# Tuning a nanobody against a Roseitalea DUF2285 domain-containing protein

Target sequence: MRAYRDLAPTDEMLTGYDRRCFKLYIMLIDADDAGVPWDDSYPHLFDEPIGAHRQQAERRHRSHLHRARWMTAAGYRQLL

Starting nanobody: QVQLQESGGGLVQPGGSLRLSCAASGDTFRIAGIGWYRQSPGKQRELVATITRGGTTIHVYSVKGRFTISRENAKNAWYLQMNSLKPEDTGVYYCHAWLFRAPDSWGQGTQVTVSS

Structure prediction before any mutation:
């Protein structure tokens, strides 16, 4: 059973799922800022091997990283 | 293990400002990000702001541009600048570290009281 959805939320407000994913979002941003390739970080971050489902894993990673970055943009607007 | 030490809390009048500091020691290489949380009496601890190792901020709806999180020039120290303080900002403020492959770490908290 996977702990994470195939795609992160696209809601305009933080969801319950987002709140459960806060640590994941921080780790995704940290790895991406450090230039770590997604497939090097994915098994550790999502606690799931890539295996035969590489396209699905890449999509899951990209979706959740995009959501994490959205939080920085939304927060930036709120802080100003 | 990572140890976090907050400072800078105190009593301030409404409209005033405070700067909270958080210093980290120990296995600081594990710190992927630092957050500030606050807890008012009778309420749950809530996230105020988070900053990643690389300087990216992540915000939730809890403060309307009055608080700014920052990091001191590649050191293991972080700040929460609190401006235009209101009585409802009163509470204990905790520094929190998101740690790679380890349980998160918390500071002991510092009291902020906004009162006439």
């Amino acid at each position: 059973m996977r702990a994470y959805r195939d795609l992160a939320p696209t809601d305009e407000m933080l969801t319950g799922y987002d709140r459960r994913c806060f640590k994941l979002y921080i780790m995704l941003i940290d790895a991406d800022d450090a230039g770590v390739p997604w497939d090097d970080s994915y098994p550790h971050l999502f606690d799931e091997p890539i295996g035969a489902h590489r396209q699905q894993a890449e999509r899951r990673h990209r979706s959740h990283l995009h959501r994490a970055r959205w939080m920085t943009a939304a927060g930036y607007r709120q802080l100003l | 293990q990572v140890q976090l030490q907050e400072s800078g809390g105190g009593l301030v009048q409404p409209g005033g400002s405070l700067r909270l500091s958080c210093a980290a020691s120990g296995d600081t290489f594990r710190i992927a990000g630092i957050g500030w949380y606050r807890q008012s009496p009778g309420k749950q601890r809530e996230l105020v702001a988070t900053i990643t190792r690389g300087g990216t901020t992540i915000h939730v709806y809890s403060v309307k541009g009055r608080f700014t999180i920052s990091r001191e020039n590649a050191k293991n120290a972080w700040y929460l600048q609190m401006n235009s303080l209101k009585p409802e900002d009163t509470g204990v403020y905790y520094c929190h570290a998101w740690l790679f492959r380890a349980p998160d770490s918390w500071g002991q908290g510092t009291q902020v009281t906004v009162s006439s």

The site on this DUF2285 protein was mostly helical, with hydrophobic Phe22, Ile26, Met27 and Ile29 alongside charged Lys23 and Asp30. Target His44 and Thr72 also took part. The nanobody engaged this surface mainly through CDR2 and CDR3. Numbering is sequential along each chain and does not follow an antibody scheme.

All structures, and all judgments of whether binding rose, fell or held steady, were computed rather than measured. Each candidate was made from and compared with the best design so far, called the reference.

## 1. A32R

Binder Ala32, in CDR1, rested against target Met27 and Asp30. Arginine was predicted to weaken binding greatly, and the complex could not be modelled reliably. Although arginine can pair with aspartate, its long side chain probably lacked room here.

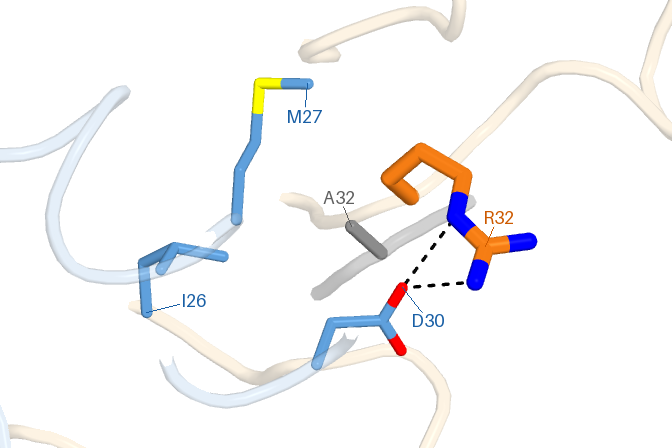
A32R near target Ile26, Met27 and Asp30, with the old side chain gray, the new one orange and target residues blue. Each close-up shows one of several predicted models, with close polar atoms joined by dashes; the text counts only contacts that most of the models share.

## 2. T52W, R53Y, G54E and L99R

In CDR2, Thr52 touched target Ile26 and Ile29, Arg53 formed a salt bridge with target Asp30, and Gly54 grazed target Asp33. CDR3's Leu99 made a backbone hydrogen bond to target Lys23. This candidate was predicted to bind far worse, with no dependable placement. Crowding or loss of the salt bridge could have contributed, but no single mutation could be blamed.

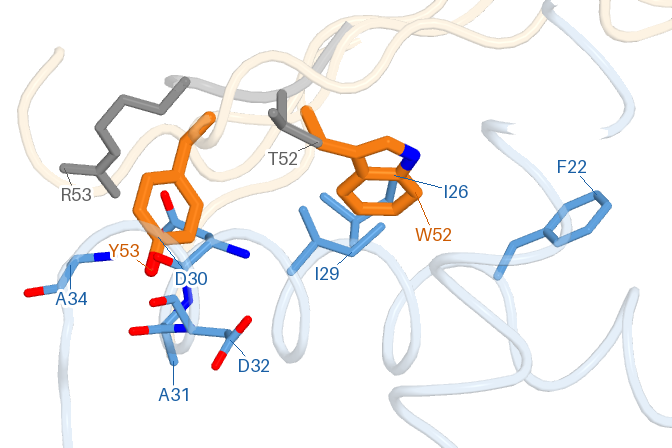
T52W and R53Y overlaid on the reference pose, near target Ile26, Ile29 and Asp30.

## 3. L99F

Here binder Leu99, with its backbone bond to target Lys23, changed alone. Predicted binding was sharply reduced, and the binding geometry became uncertain. Phenylalanine offers the same backbone groups, so its ring may have disturbed how CDR3 sat.

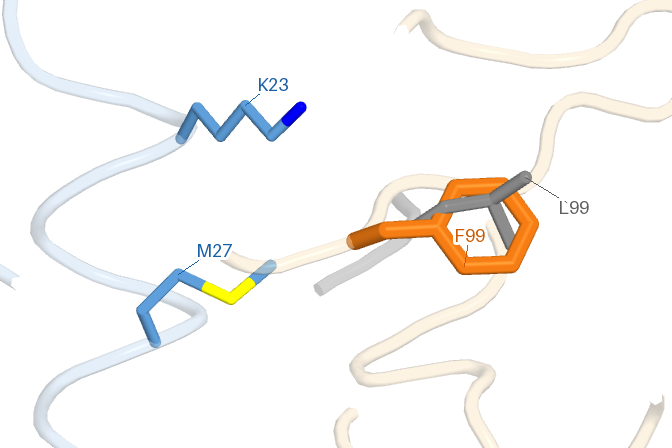
L99F overlaid on the reference pose, with target Lys23 and Met27.

## 4. T57Q, H59L, L99V and D104W

CDR2's Thr57 and His59 lightly brushed target Thr72 and Tyr76, respectively. In CDR3, Leu99 and Asp104 both engaged target Lys23, the latter through a salt bridge. Together the mutations were predicted to weaken binding severely, and no convincing complex emerged. Losing the charge pair was one plausible cause among several.

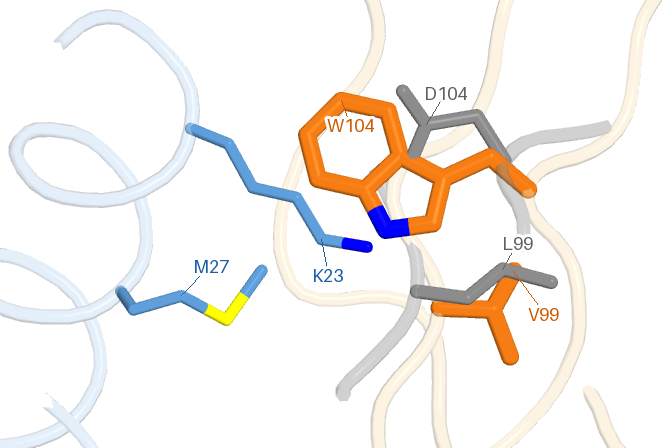
D104W and L99V superimposed on the reference pose, with target Lys23 and Met27.

## 5. T50K

Thr50 of CDR2 lay against target Ile26. With lysine, the nanobody was predicted to bind much worse and had no clear orientation. A long, charged side chain was probably costly to bury against this hydrophobic residue.

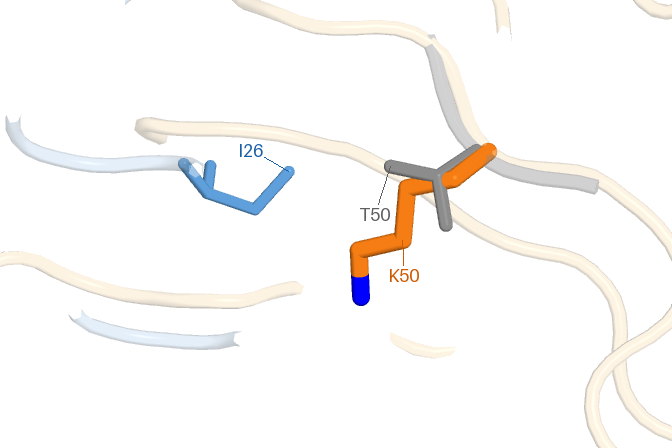
T50K overlaid on the reference pose, beside target Ile26.

## 6. T56Y

CDR2's Thr56 contacted target Ile29 and Thr72. Tyrosine greatly reduced predicted binding, so the starting design remained the reference. The new contacts were uncertain, though the ring may have been too large for the space.

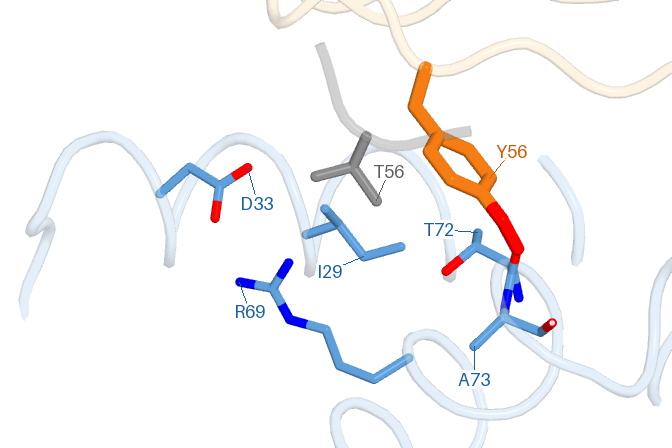
T56Y with target Ile29, Asp33, Arg69 and Thr72.

## 7. L99I

Binder Leu99, hydrogen-bonded through its backbone to target Lys23, was exchanged for its isomer. Predicted binding improved, and this candidate became the reference. Ile99 made the same bond, so the contacts did not explain the gain. Branching nearer the backbone may have steadied the loop.

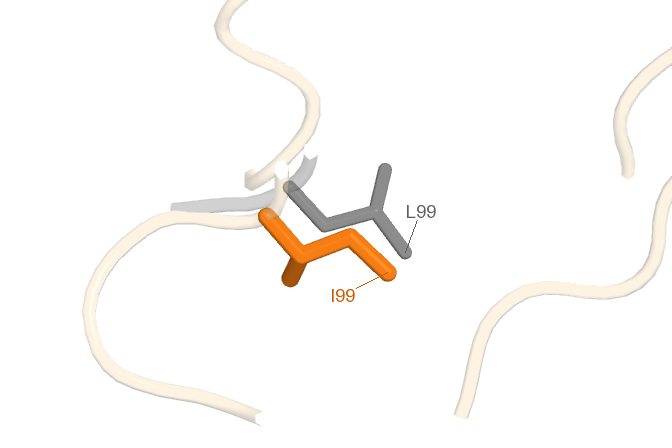
L99I, with no target residue close enough to be drawn.

## 8. D104Q

Binder Asp104 sat against target Lys23 and paired with its charge. Glutamine was predicted to weaken binding substantially, leaving no trustworthy arrangement. A neutral amide can form hydrogen bonds but no salt bridge, which may account for the loss.

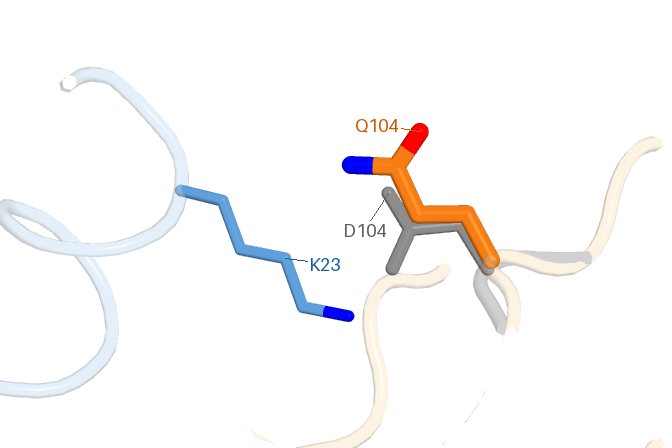
D104Q overlaid on the reference pose, beside target Lys23.

## 9. D104I

The same acidic partner of target Lys23 was changed to isoleucine. Predicted binding fell far below the reference, and the interface was unresolved. Hydrophobic contact with the lysine's carbon chain apparently could not replace the charge pair.

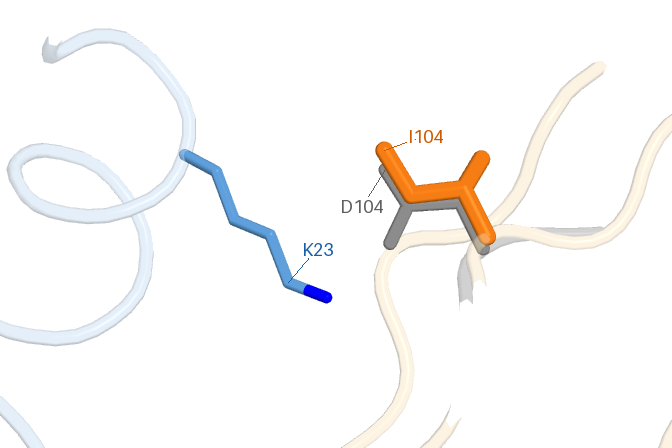
D104I superimposed on the reference pose, with target Lys23.

## 10. I99W

Binder Ile99 carried the backbone bond to target Lys23. The tryptophan candidate was predicted to bind far worse and could not be placed with confidence. Together with L99F, this suggested that the position tolerated aromatic bulk poorly.

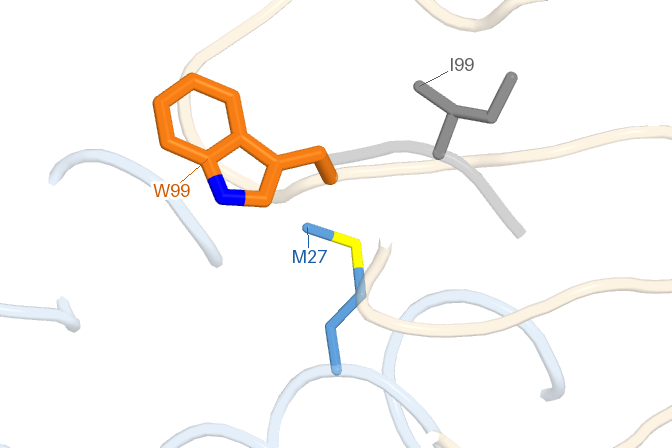
I99W beside target Met27.

## 11. D104S

Serine replaced binder Asp104, the salt-bridge partner of target Lys23. Predicted binding was again heavily reduced, without a reliable complex. Three neutral replacements of differing size and polarity had now fared alike, pointing to the negative charge as the useful feature.

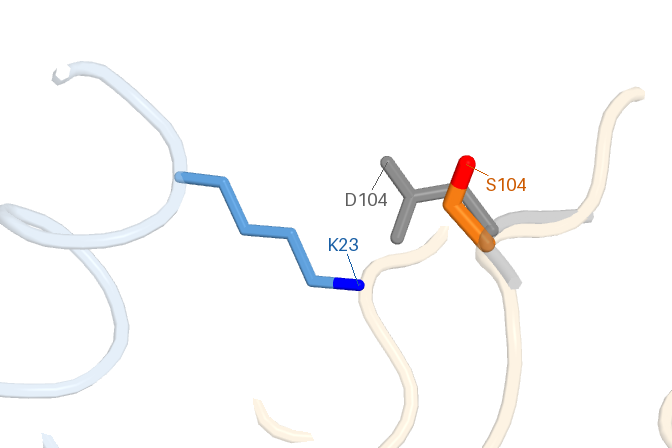
D104S overlaid on the reference pose, near target Lys23.

## 12. A32G

This mutation removed the methyl group of binder Ala32, which nestled against target Met27 and Asp30. It was predicted to weaken binding markedly, and no firm contacts could be assigned. Glycine may have left a gap or loosened CDR1. Given the arginine result, alanine seemed a close fit.

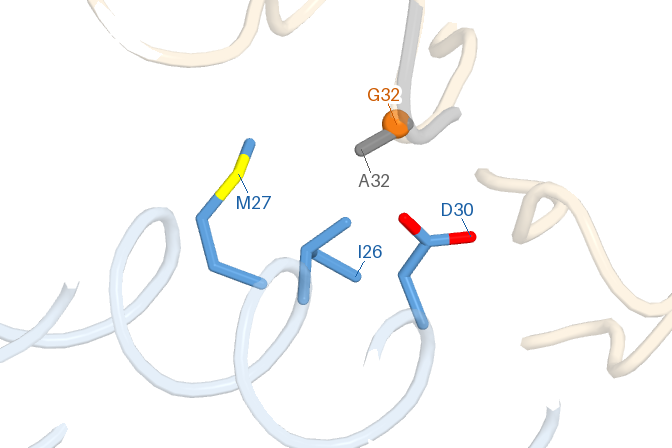
A32G overlaid on the reference pose, with target Ile26, Met27 and Asp30.

## 13. A102N

Ala102 in CDR3 made another backbone hydrogen bond to target Lys23. Predicted binding was essentially unchanged, and the mutation was not carried forward. Asn102 kept the bond, and its side chain apparently added little.

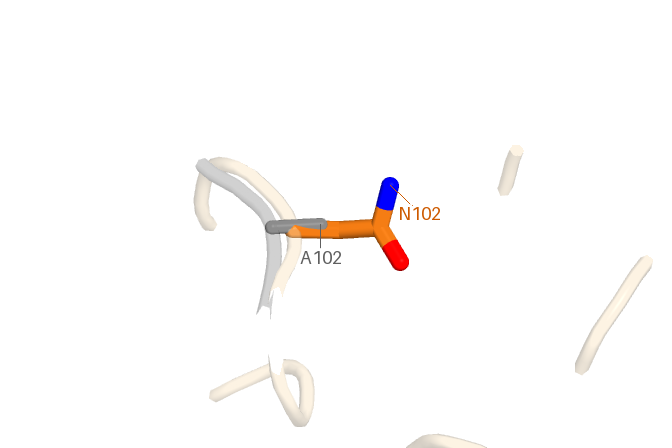
A102N, with no target residue near enough to show.

## 14. A32Y, T52I, R53A and F100K

Binder Ala32 touched target Met27 and Asp30, Thr52 met target Ile26 and Ile29, and Arg53 paired with target Asp30. CDR3's Phe100 lay against target Met27, His44 and Leu45. The combination was predicted to bind much worse and gave no credible binding mode. Tyrosine at the apparently tight position 32 was a suspect, but the four effects could not be separated.

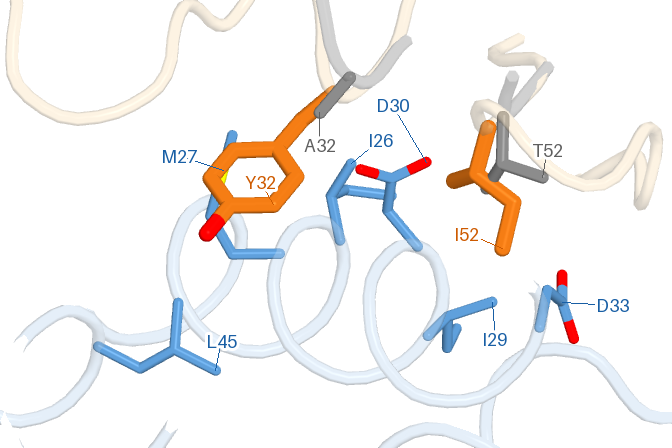
A32Y and T52I overlaid on the reference pose, near target Ile26, Met27, Ile29 and Asp30.

## 15. T52I

Binder Thr52, next to target Ile26 and Ile29, now changed alone. Predicted binding improved greatly, making this candidate, which also carried L99I, the reference. Ile52 kept both contacts and also reached target Asp30. Isoleucine retains threonine's branching but swaps its hydroxyl for an ethyl group, probably a better match for two hydrophobic neighbours. The accompanying mutations in candidate 14 had hidden this benefit.

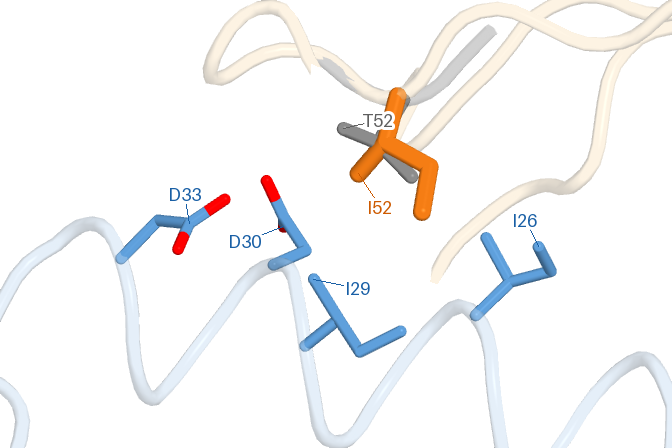
T52I with target Ile26, Ile29, Asp30 and Asp33.

## 16. G33A, I58V, I99L and F100R

CDR1's Gly33 had no consistent target contact, while CDR2's Ile58 touched target Thr72 and Tyr76. Binder Ile99 made its backbone bond to target Lys23, and Phe100 leaned on target Met27, His44 and Leu45. The set was predicted to strengthen binding and became the reference.

Ala33 now grazed target Ile26, Val58 kept both neighbours, and the restored Leu99 only brushed target Met27. Arg100 formed a salt bridge with target Asp30, which lost its contact with binder Arg53. The backbone bonds from binder positions 99 and 102 to target Lys23 also disappeared. The loops may have settled into a better overall fit, but no individual mutation could be credited.

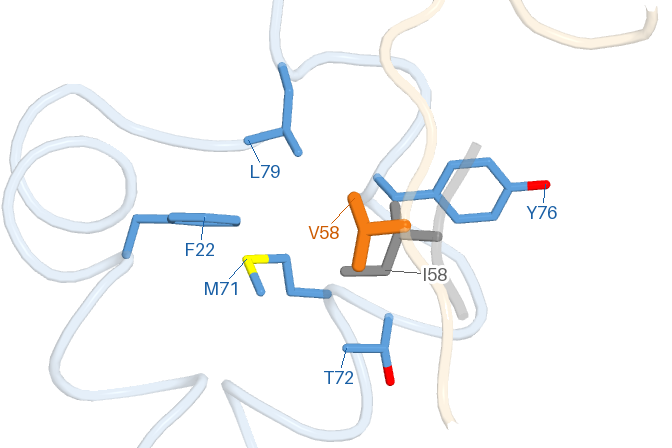
I58V with target Phe22, Met71, Thr72, Tyr76 and Leu79.

## The final design

Candidate 16 was the best overall, with a confidently modelled interface and predicted binding far better than at the start. It carried G33A, T52I, I58V and F100R, position 99 having returned to leucine.

Final sequence: QVQLQESGGGLVQPGGSLRLSCAASGDTFRIAAIGWYRQSPGKQRELVATIIRGGTTVHVYSVKGRFTISRENAKNAWYLQMNSLKPEDTGVYYCHAWLRRAPDSWGQGTQVTVSS

Its framework also met the target. Leu47 touched target Phe22, and Val60 and Tyr61 rested on target Leu80. Binder Lys64 hydrogen-bonded to target Tyr76, although it lay near the like charge of target Arg77.

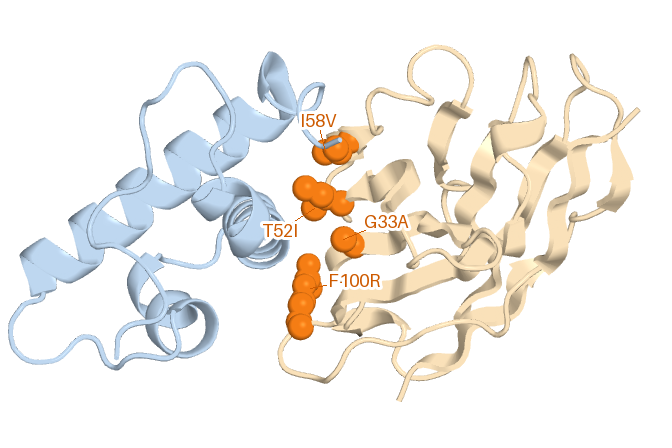
The final complex, with the target pale blue, the binder pale orange and side chains that differ from the start as orange spheres.

## What this target wants from a binder

The predictions favored compact hydrophobic contact with target Ile26 and Ile29, most clearly from binder Ile52, and alanine at binder position 32 against target Met27 and Asp30. Binder Trp98 covered target Phe22, Lys23 and Ile26, and Arg101 hydrogen-bonded to target His44, though neither was varied.

They also favored complementary charges. Target Asp30 was paired with a binder arginine, first at 53 and finally at 100. Aspartate was preferred at binder position 104 over every replacement tried, although it was not among the final model's main contacts.

Aliphatic side chains suited binder positions 58 (isoleucine or valine) and 99 (leucine or isoleucine, the latter better in the direct comparison). The predictions argued against aromatic rings at 99, tyrosine at 56, lysine at 50, and arginine or glycine at 32.